The target is the Stage 0 sporulation protein A homolog from Carboxydothermus: MQVLVADDQPGIRMLLKIILEQMGFGVHEAKNGQEAVEKALNIRPGLIIMDMRMPYKSGDEAIAEIHSFLPQTDFIVMTAYTAPEVLERIDRKKVFEVVAKPFDVEEFKMILNKYLKEKFPWKYSFV

The starting binder is a nanobody, numbered sequentially along its chain: QVQLQESGGGLVQPGGSLRLSCTASESLRSFLFMGWYRQISGKERELVARISAVLPGTDYSDSVKGRFTITRDNTKNTVYLQMNSLKRGDTAVYYCNAFPLYKSDEPDIWGQGTQVTVSS

This is the structural model for those sequences.
């Protein structure tokens, strides 16, 4: 599965790339929301891990735009802003899960495993 | 602004030992990696060793495996490079390096460099 990581923080992009590659994903990176939209159209990833606060185009703007062209793409959102008012603005119809920053690596791996079980239930339900 | 304070370099005979220290002005958990690169005269900087407070494991260049050990002390925000069985080829300027997790437009953070000279 191809995954796009969109985050303006290079350390987060590298951390997520290391985790995702260890789990067998093909990983692509975007440094901002505009680049995320552009690369999503080209790569057509199954999953996008999207930071909500990026320069030029916010994560919620990028999600809406990408969804208009790729309705089958799933999103995991990352945010430092976990106040209830902010979380309620996230469209949970499009977003599989929200991850708080800072986050624990093992917690993130558990979220990815949950996603894989829900996306590919025939692989995990028979075992 | 993150600052790195290096110490521990010097002159040593072949077969000798040195210990480098690098203290960050922030928690080590703010970085994906901390460690050392070195620049041998006339060459580009190369990784020597790095460690993470957020991922398991350590990375060493092949040329130092078994001789150098990197460790960390989270309570002191400090990483250490224990350099044993030093060789003439280890002579270089050693730079502490930190790669931040939560900085948007800042690349690697570098120390000023510490000279290590191995000479008979």
């Amino acid at each position: 599965m191809q995954v796009l990581v969109a985050d303006d923080q290079p350390g987060i992009r590298m951390l997520l790339k290391i985790i995702l590659e260890q789990m067998g994903f093909g990983v692509h990176e975007a440094k901002n929301g505009q680049e995320a939209v552009e690369k999503a159209l080209n790569i057509r990833p199954g999953l996008i891990i999207m930071d909500m606060r990026m320069p030029y185009k916010s994560g919620d703007e990028a999600i809406a735009e990408i969804h208009s062209f790729l309705p089958q793409t799933d999103f995991i959102v990352m945010t430092a802003y976990t106040a209830p008012e902010v979380l309620e603005r996230i469209d949970r119809k499009k977003v599989f899960e929200v991850v708080a920053k800072p986050f624990d690596v093992e917690e993130f791996k558990m979220i990815l495993n949950k996603y894989l079980k829900e996306k590919f239930p025939w692989k995990y339900s028979f075992v | 602004q993150v600052q790195l304070q290096e110490s521990g370099g010097g002159l040593v005979q072949p077969g000798g030992s040195l210990r480098l220290s690098c203290t960050a002005s922030e928690s080590l958990r703010s970085f994906l990696f901390m460690g050392w690169y070195r620049q041998i005269s006339g060459k580009e900087r190369e990784l020597v060793a790095r460690i993470s407070a957020v991922l398991p494991g350590t990375d060493y260049s092949d040329s130092v495996k078994g001789r150098f050990t990197i460790t960390r002390d989270n309570t002191k925000n400090t990483v250490y490079l224990q350099m044993n069985s030093l060789k003439r080829g280890d002579t270089a300027v050693y730079y502490c390096n930190a790669f931040p997790l939560y900085k948007s437009d800042e690349p690697d953070i570098w120390g000023q460099g510490t000279q290590v000279t191995v000479s008979s």

All structures and effects on binding described here are computed predictions, not measurements.

The first design combines L55P in CDR2 with F99Y and Y102G in CDR3. What these replacements produce is far weaker predicted binding, with no reliable placement on the target. In the starting binder, L55 rests against target L15, I18 and V105, and F99 against target P10, G11 and M14. Binder Y102 touches target I12 and P102 and has a backbone hydrogen bond to target Q9. Proline constrains a loop, tyrosine adds a hydroxyl and glycine removes a side chain, so any of the three could disturb this largely nonpolar fit.

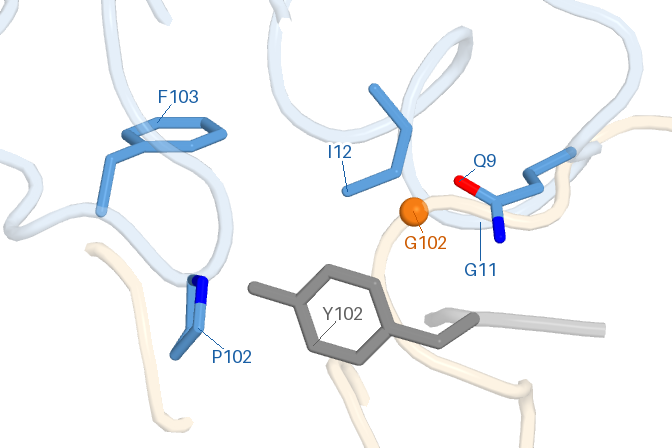
Y102G near target Q9, I12 and P102, with the old side chain gray, the new one orange and target residues blue. Only one of the repeated predictions is pictured each time, with dashes for its possible hydrogen bonds; the text follows the consensus of the predictions, so the two can differ.

In the starting binder, V54Y with S104N reduces predicted binding. Binder V54 only grazes target V105, whereas tyrosine lies against both V105 and L15. At binder position 104, asparagine keeps serine's hydrogen bond to target D8 but loses the packing around it. Added nonpolar contact evidently does not guarantee a gain.

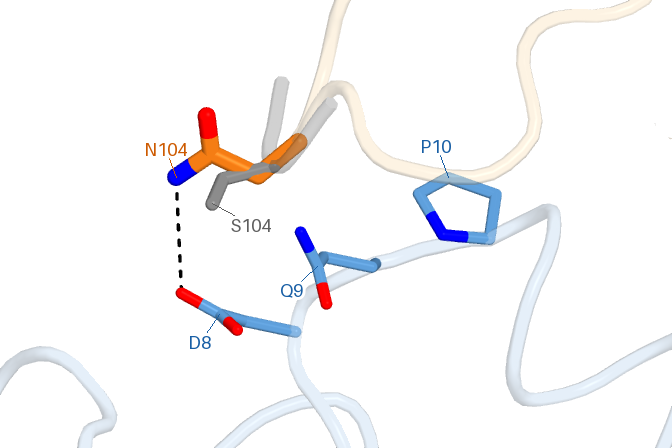
S104N beside target D8, Q9 and P10.

In the L55I, Y102R, S104Y variant, the binder's modelled hold on the target is much weaker, and its position is uncertain. Isoleucine changes the branching at binder position 55, arginine puts a charge where a ring met target I12 and P102, and tyrosine replaces a small hydrogen-bonding partner of target D8. Their effects cannot be separated.

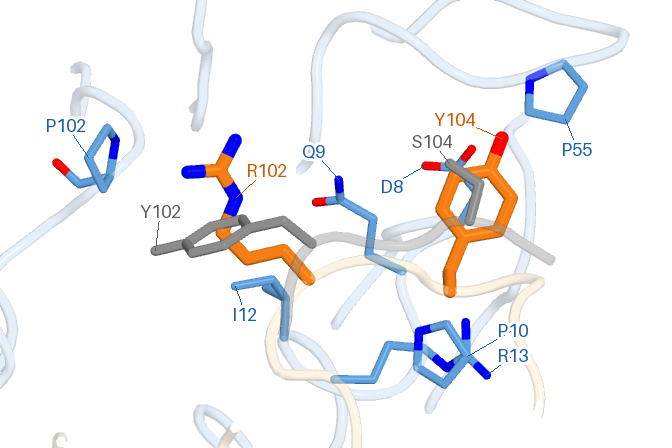
Y102R and S104Y near target D8, Q9, I12 and P102.

As a result of F33W, F99S and S104M, much predicted affinity is lost, and no dependable complex emerges. Binder F33, in CDR1, lies against target I18, where tryptophan may be too bulky. Serine cannot cover target P10, G11 and M14 as F99 does, and methionine lacks the hydroxyl that S104 can offer target D8.

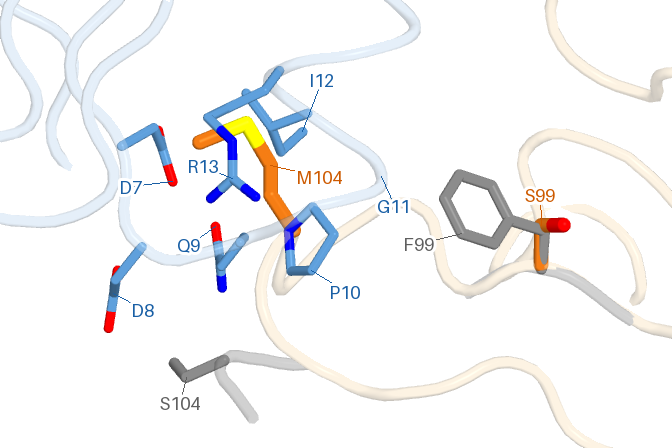
S104M and F99S near target D8, P10 and G11.

In the L55E, Y102P, E106I variant, predicted recognition of the target is far poorer than in the best design so far, still the starting binder. No trustworthy pose is found. Glutamate brings a charge to the nonpolar target residues L15, I18 and V105, and proline removes both the ring and the backbone NH at binder position 102. These seem likelier causes than the loss of E106, which only brushes target P10.

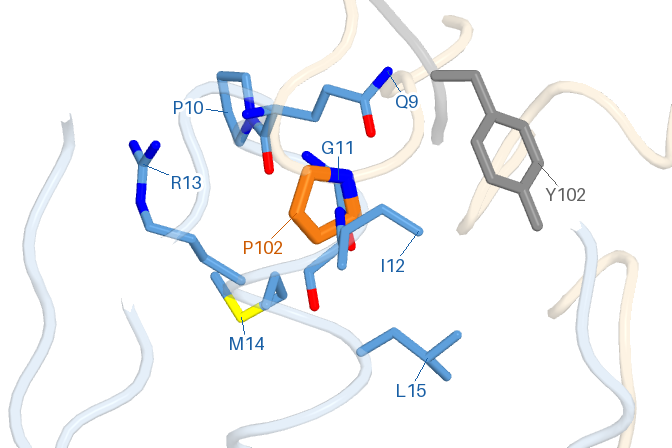
Y102P near target Q9, G11 and I12.

The binder bearing L32I, L101W and P107T is predicted to engage the target more tightly than the best design so far, and all three replacements are carried forward. Binder L101 touched target G11, I12 and L15, with a hydrogen bond between its backbone and that of I12. Tryptophan keeps I12 and L15, reaches target P102 and F103, and makes a backbone hydrogen bond to target Q9. In CDR1, I32 trades target M14 for G11 and I12 while retaining L15, and T107 adds contact with target P10.

The pose shifts, so that binder F33 gains target M14 and L15 and binder R50 gains M14. Binder Y102 and S104 lose their hydrogen bonds to target Q9 and D8. Broader nonpolar coverage plausibly outweighs those losses.

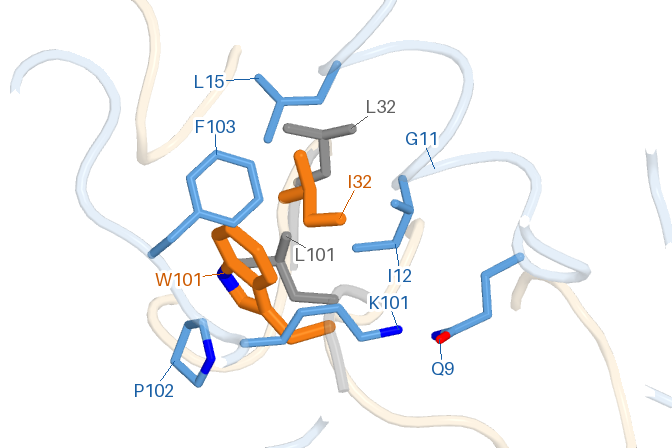
L101W and L32I against target I12, L15, P102 and F103.

What W101L and K103S produce in this new background is weaker predicted binding. Leucine returns to target G11, I12 and L15 but does not reach P102 or F103. Serine gives up the salt bridge between binder K103 and target D8. The pose moves again, and binder I32 slips off target G11 and I12. Either the missing ring or the missing charge could be responsible.

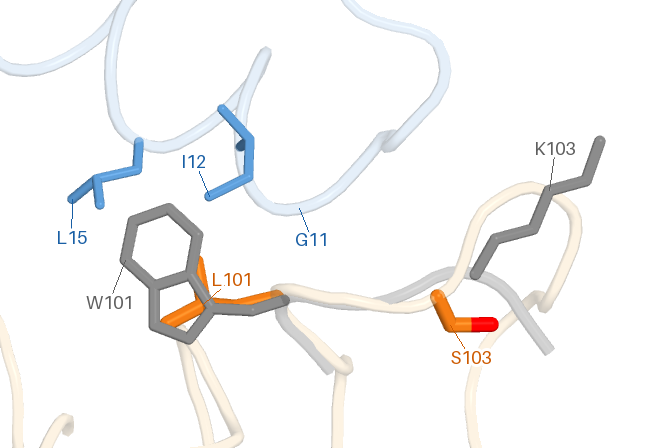
W101L and K103S, with target G11, I12 and L15.

In the best design so far, A53L with K103E boosts predicted binding, and both replacements are kept. Binder position 53 has no lasting target contact before or after. Glutamate at 103 still lies against target Q9 and exchanges the salt bridge with target D8 for one with target R53, although it sits near the like charges of target D8 and D51. Binder Y102 also regains its backbone hydrogen bond to Q9. These mixed changes do not fully explain the gain, but they show that the lysine's salt bridge is dispensable.

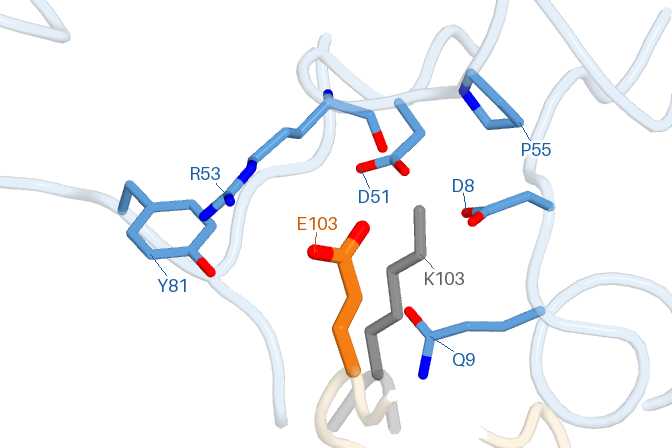
K103E among target D8, Q9, D51 and R53.

In the S52F, P100S, T107P variant, the binder's predicted hold is much weaker. Phenylalanine gives binder position 52 new contacts with target M14 and I18, but binder F33 loses M14 and L15, as though one ring displaced the other. Serine at 100 loses the backbone hydrogen bond that proline made to target Q9, and position 107 moves from target P10 to Q9.

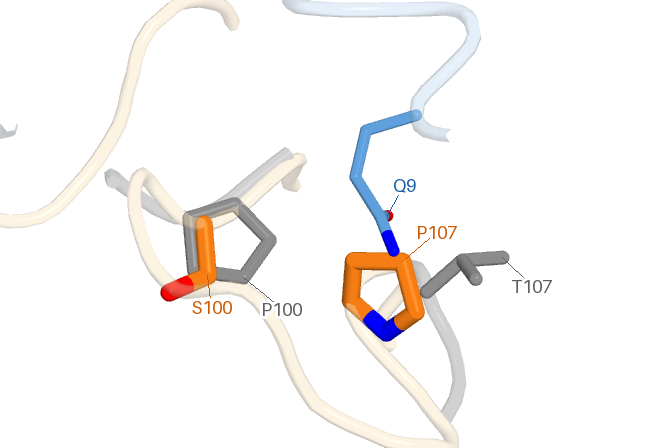
T107P and P100S near target Q9.

As a result of I32L, W101L and T107P, a great deal of predicted affinity is lost. These replacements restore three starting residues, and the hydrogen bonds from binder 101 to target I12 and from binder S104 to target D8 return. However, contact with target P102 and F103 disappears at position 101, position 107 leaves target P10, and binder F33 loses target L15 and I18. The comparison again suggests that nonpolar coverage matters more than those bonds.

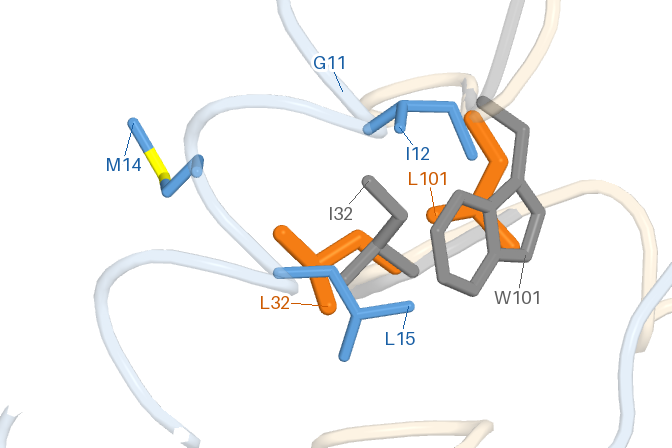
W101L and I32L against target G11, I12, M14 and L15.

In the F33Q, L55K, T107N variant, modelled recognition is far poorer than in the best design so far, with no well-defined complex. Binder F33 and L55 together cover target M14, L15, I18 and V105, a greasy surface that probably suits neither glutamine nor lysine. Asparagine also replaces the threonine touching target P10.

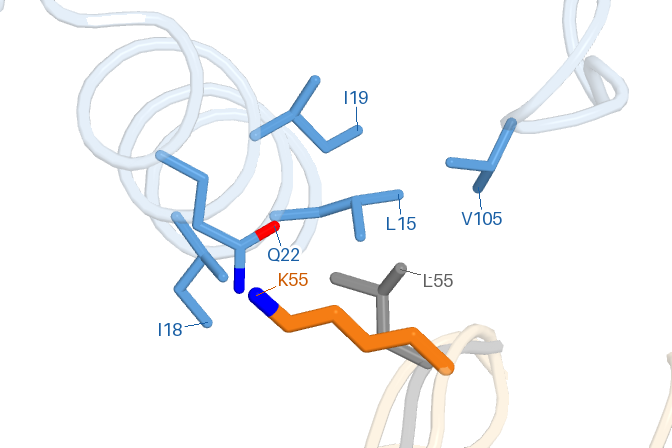
L55K near target L15, I18 and V105.

The binder bearing S52F and T107P is expected to engage the target far less tightly than the best design so far. Proline keeps the contact with target P10, and F52 gains target I18, but binder F99 loses target M14. With P100 intact this time, suspicion falls on bulk at position 52, though the proline at 107 is not cleared.

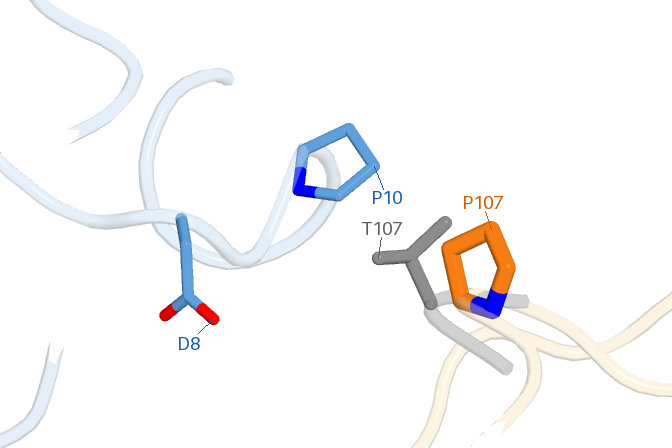
T107P beside target D8 and P10.

What P100S and T107P produce is much weaker predicted binding, without a credible pose. Binder P100 has a backbone hydrogen bond to target Q9, and T107 touches target P10. Serine has the same backbone carbonyl as proline but is more flexible, so the rigid ring may be what holds this part of CDR3 in place.

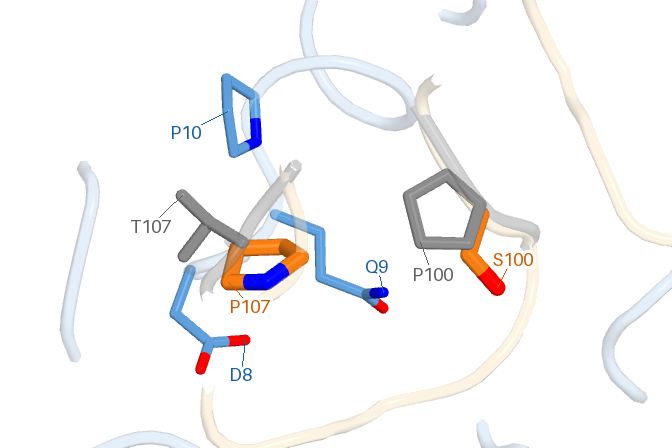
T107P and P100S near target D8, Q9 and P10.

In the best design so far, the combination of I32L, W101L and E103S sharply reduces predicted binding. Serine loses the salt bridge to target R53, L101 falls short of target P102 and F103, and L32 leaves target G11 and I12. The pose shifts, drawing binder F33 away from target L15 and I18. Every return to leucine at 101 has accompanied a loss, which supports a role for the larger ring.

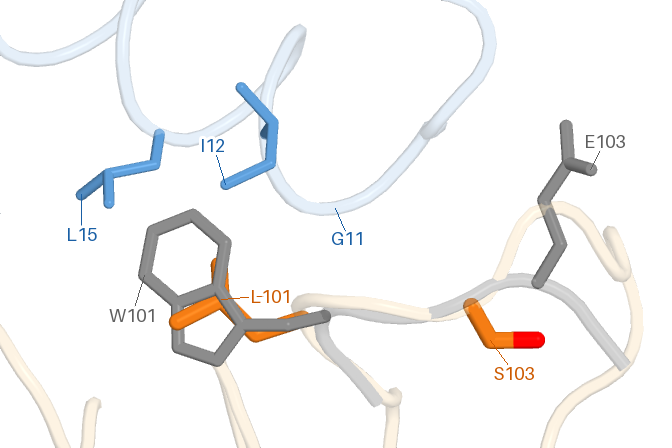
W101L and E103S, with target G11, I12 and L15.

In the S30N, P100S variant, the binder's computed hold is far weaker, and its placement is unreliable. Binder S30, in CDR1, makes no persistent target contact. The likelier cause is therefore the loss of P100, which may position the backbone for its bond to target Q9.

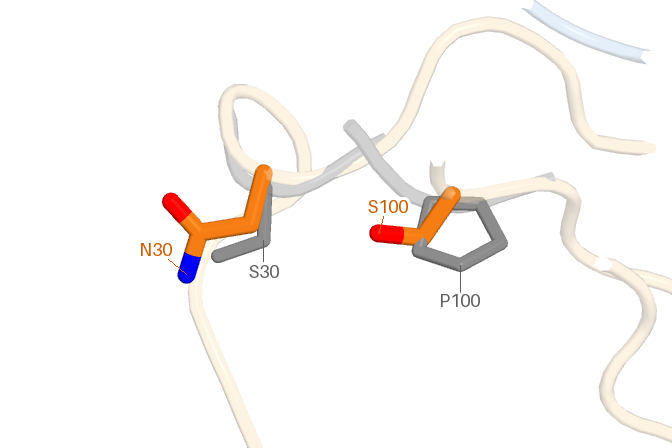
P100S and S30N in the binder, with no target residue close enough to be drawn.

As a result of E106G, T107P and D108E, predicted affinity is gained, and all three replacements are retained. Binder E106 had no stable contact, whereas glycine forms a backbone hydrogen bond to target Q9, while binder W101 loses its own bond to that residue. P107 stays against target P10, which E108 just brushes. Glycine may let the loop bend in a way that accommodates the neighboring proline. T107P, previously seen only in poorer designs, is thus acceptable in this setting.

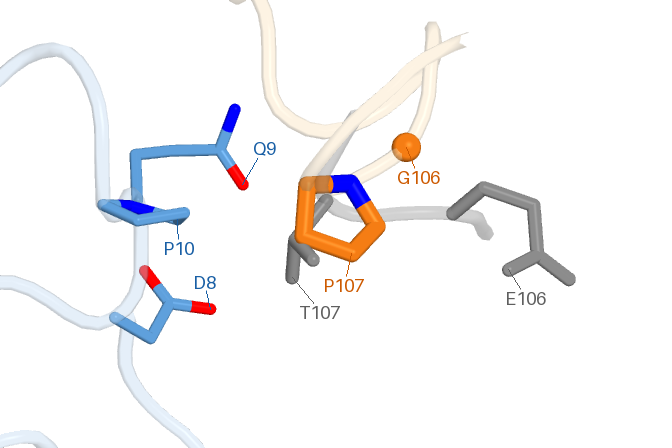
T107P and E106G beside target D8, Q9 and P10.

In the R50F, Y102F, E108D variant, predicted recognition is much poorer than in the best design so far. Binder F50 touches target M14 as arginine did. Binder F102 keeps the backbone hydrogen bond to target Q9 and the contacts with target A80 and P102, and adds target K101. Aspartate at 108 loses only a glancing touch on target P10. The contacts do not explain so large a drop.

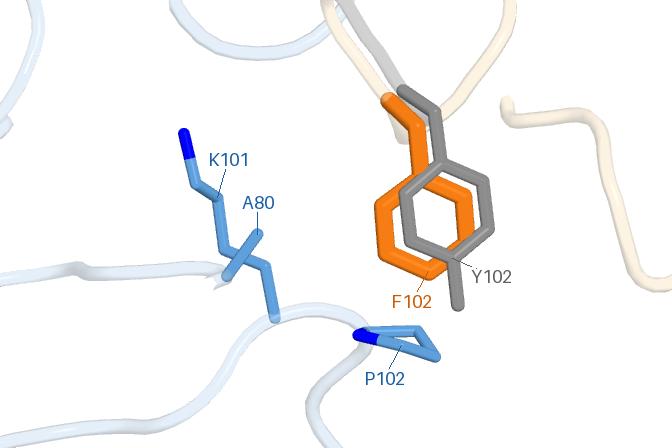
Y102F against target A80, K101 and P102.

The binder bearing F99V and G106M is predicted to engage the target far less tightly than the best design so far, and it finds no convincing pose. Valine is probably too short to span target P10, G11 and M14 as phenylalanine does. Methionine may also restrict the backbone shape that lets binder G106 bond to target Q9.

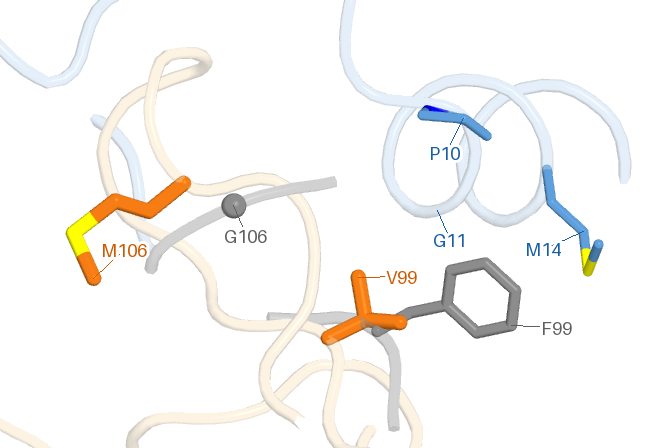
F99V and G106M near target P10, G11 and M14.

The best design overall carries L32I, A53L, L101W, K103E, E106G and D108E, with position 107 back at its original proline. It is predicted to bind far better than the starting nanobody, through a confidently modelled interface.

Its sequence is: QVQLQESGGGLVQPGGSLRLSCTASESLRSFIFMGWYRQISGKERELVARISLVLPGTDYSDSVKGRFTITRDNTKNTVYLQMNSLKRGDTAVYYCNAFPWYESDGPEIWGQGTQVTVSS

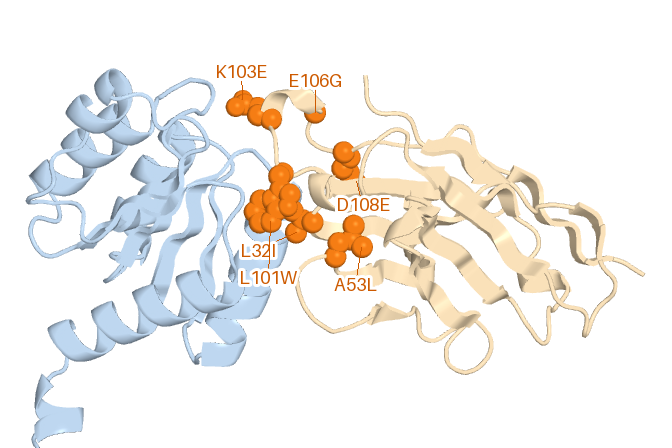
The final complex, with the target pale blue, the binder pale orange and side chains that differ from the start as orange spheres.

The predictions favor a binder that covers the target's nonpolar helical surface from P10 to I18 and extends to target P102, F103 and V105. In this nanobody, that means aliphatic I32 and L55 beside aromatic F33 and F99, with a large ring, W101, reaching from target I12 and L15 to P102 and F103. At the polar edge, target Q9 takes backbone hydrogen bonds from binder Y102 and G106, in a loop probably shaped by P100 and P107. Glutamate is accepted at binder 103 despite nearby target D8, although its salt bridge to target R53 does not persist in the final model.

The predictions disfavor polar or charged replacements at binder 33 and 55, smaller side chains at 99 and 101, a bulky ring at 52 and the loss of proline at 100. Even conservative replacements at 55, 99 and 102 appear only in much weaker designs. Because every replacement was tested in combination, these preferences are inferences, best supported where the same pattern recurs.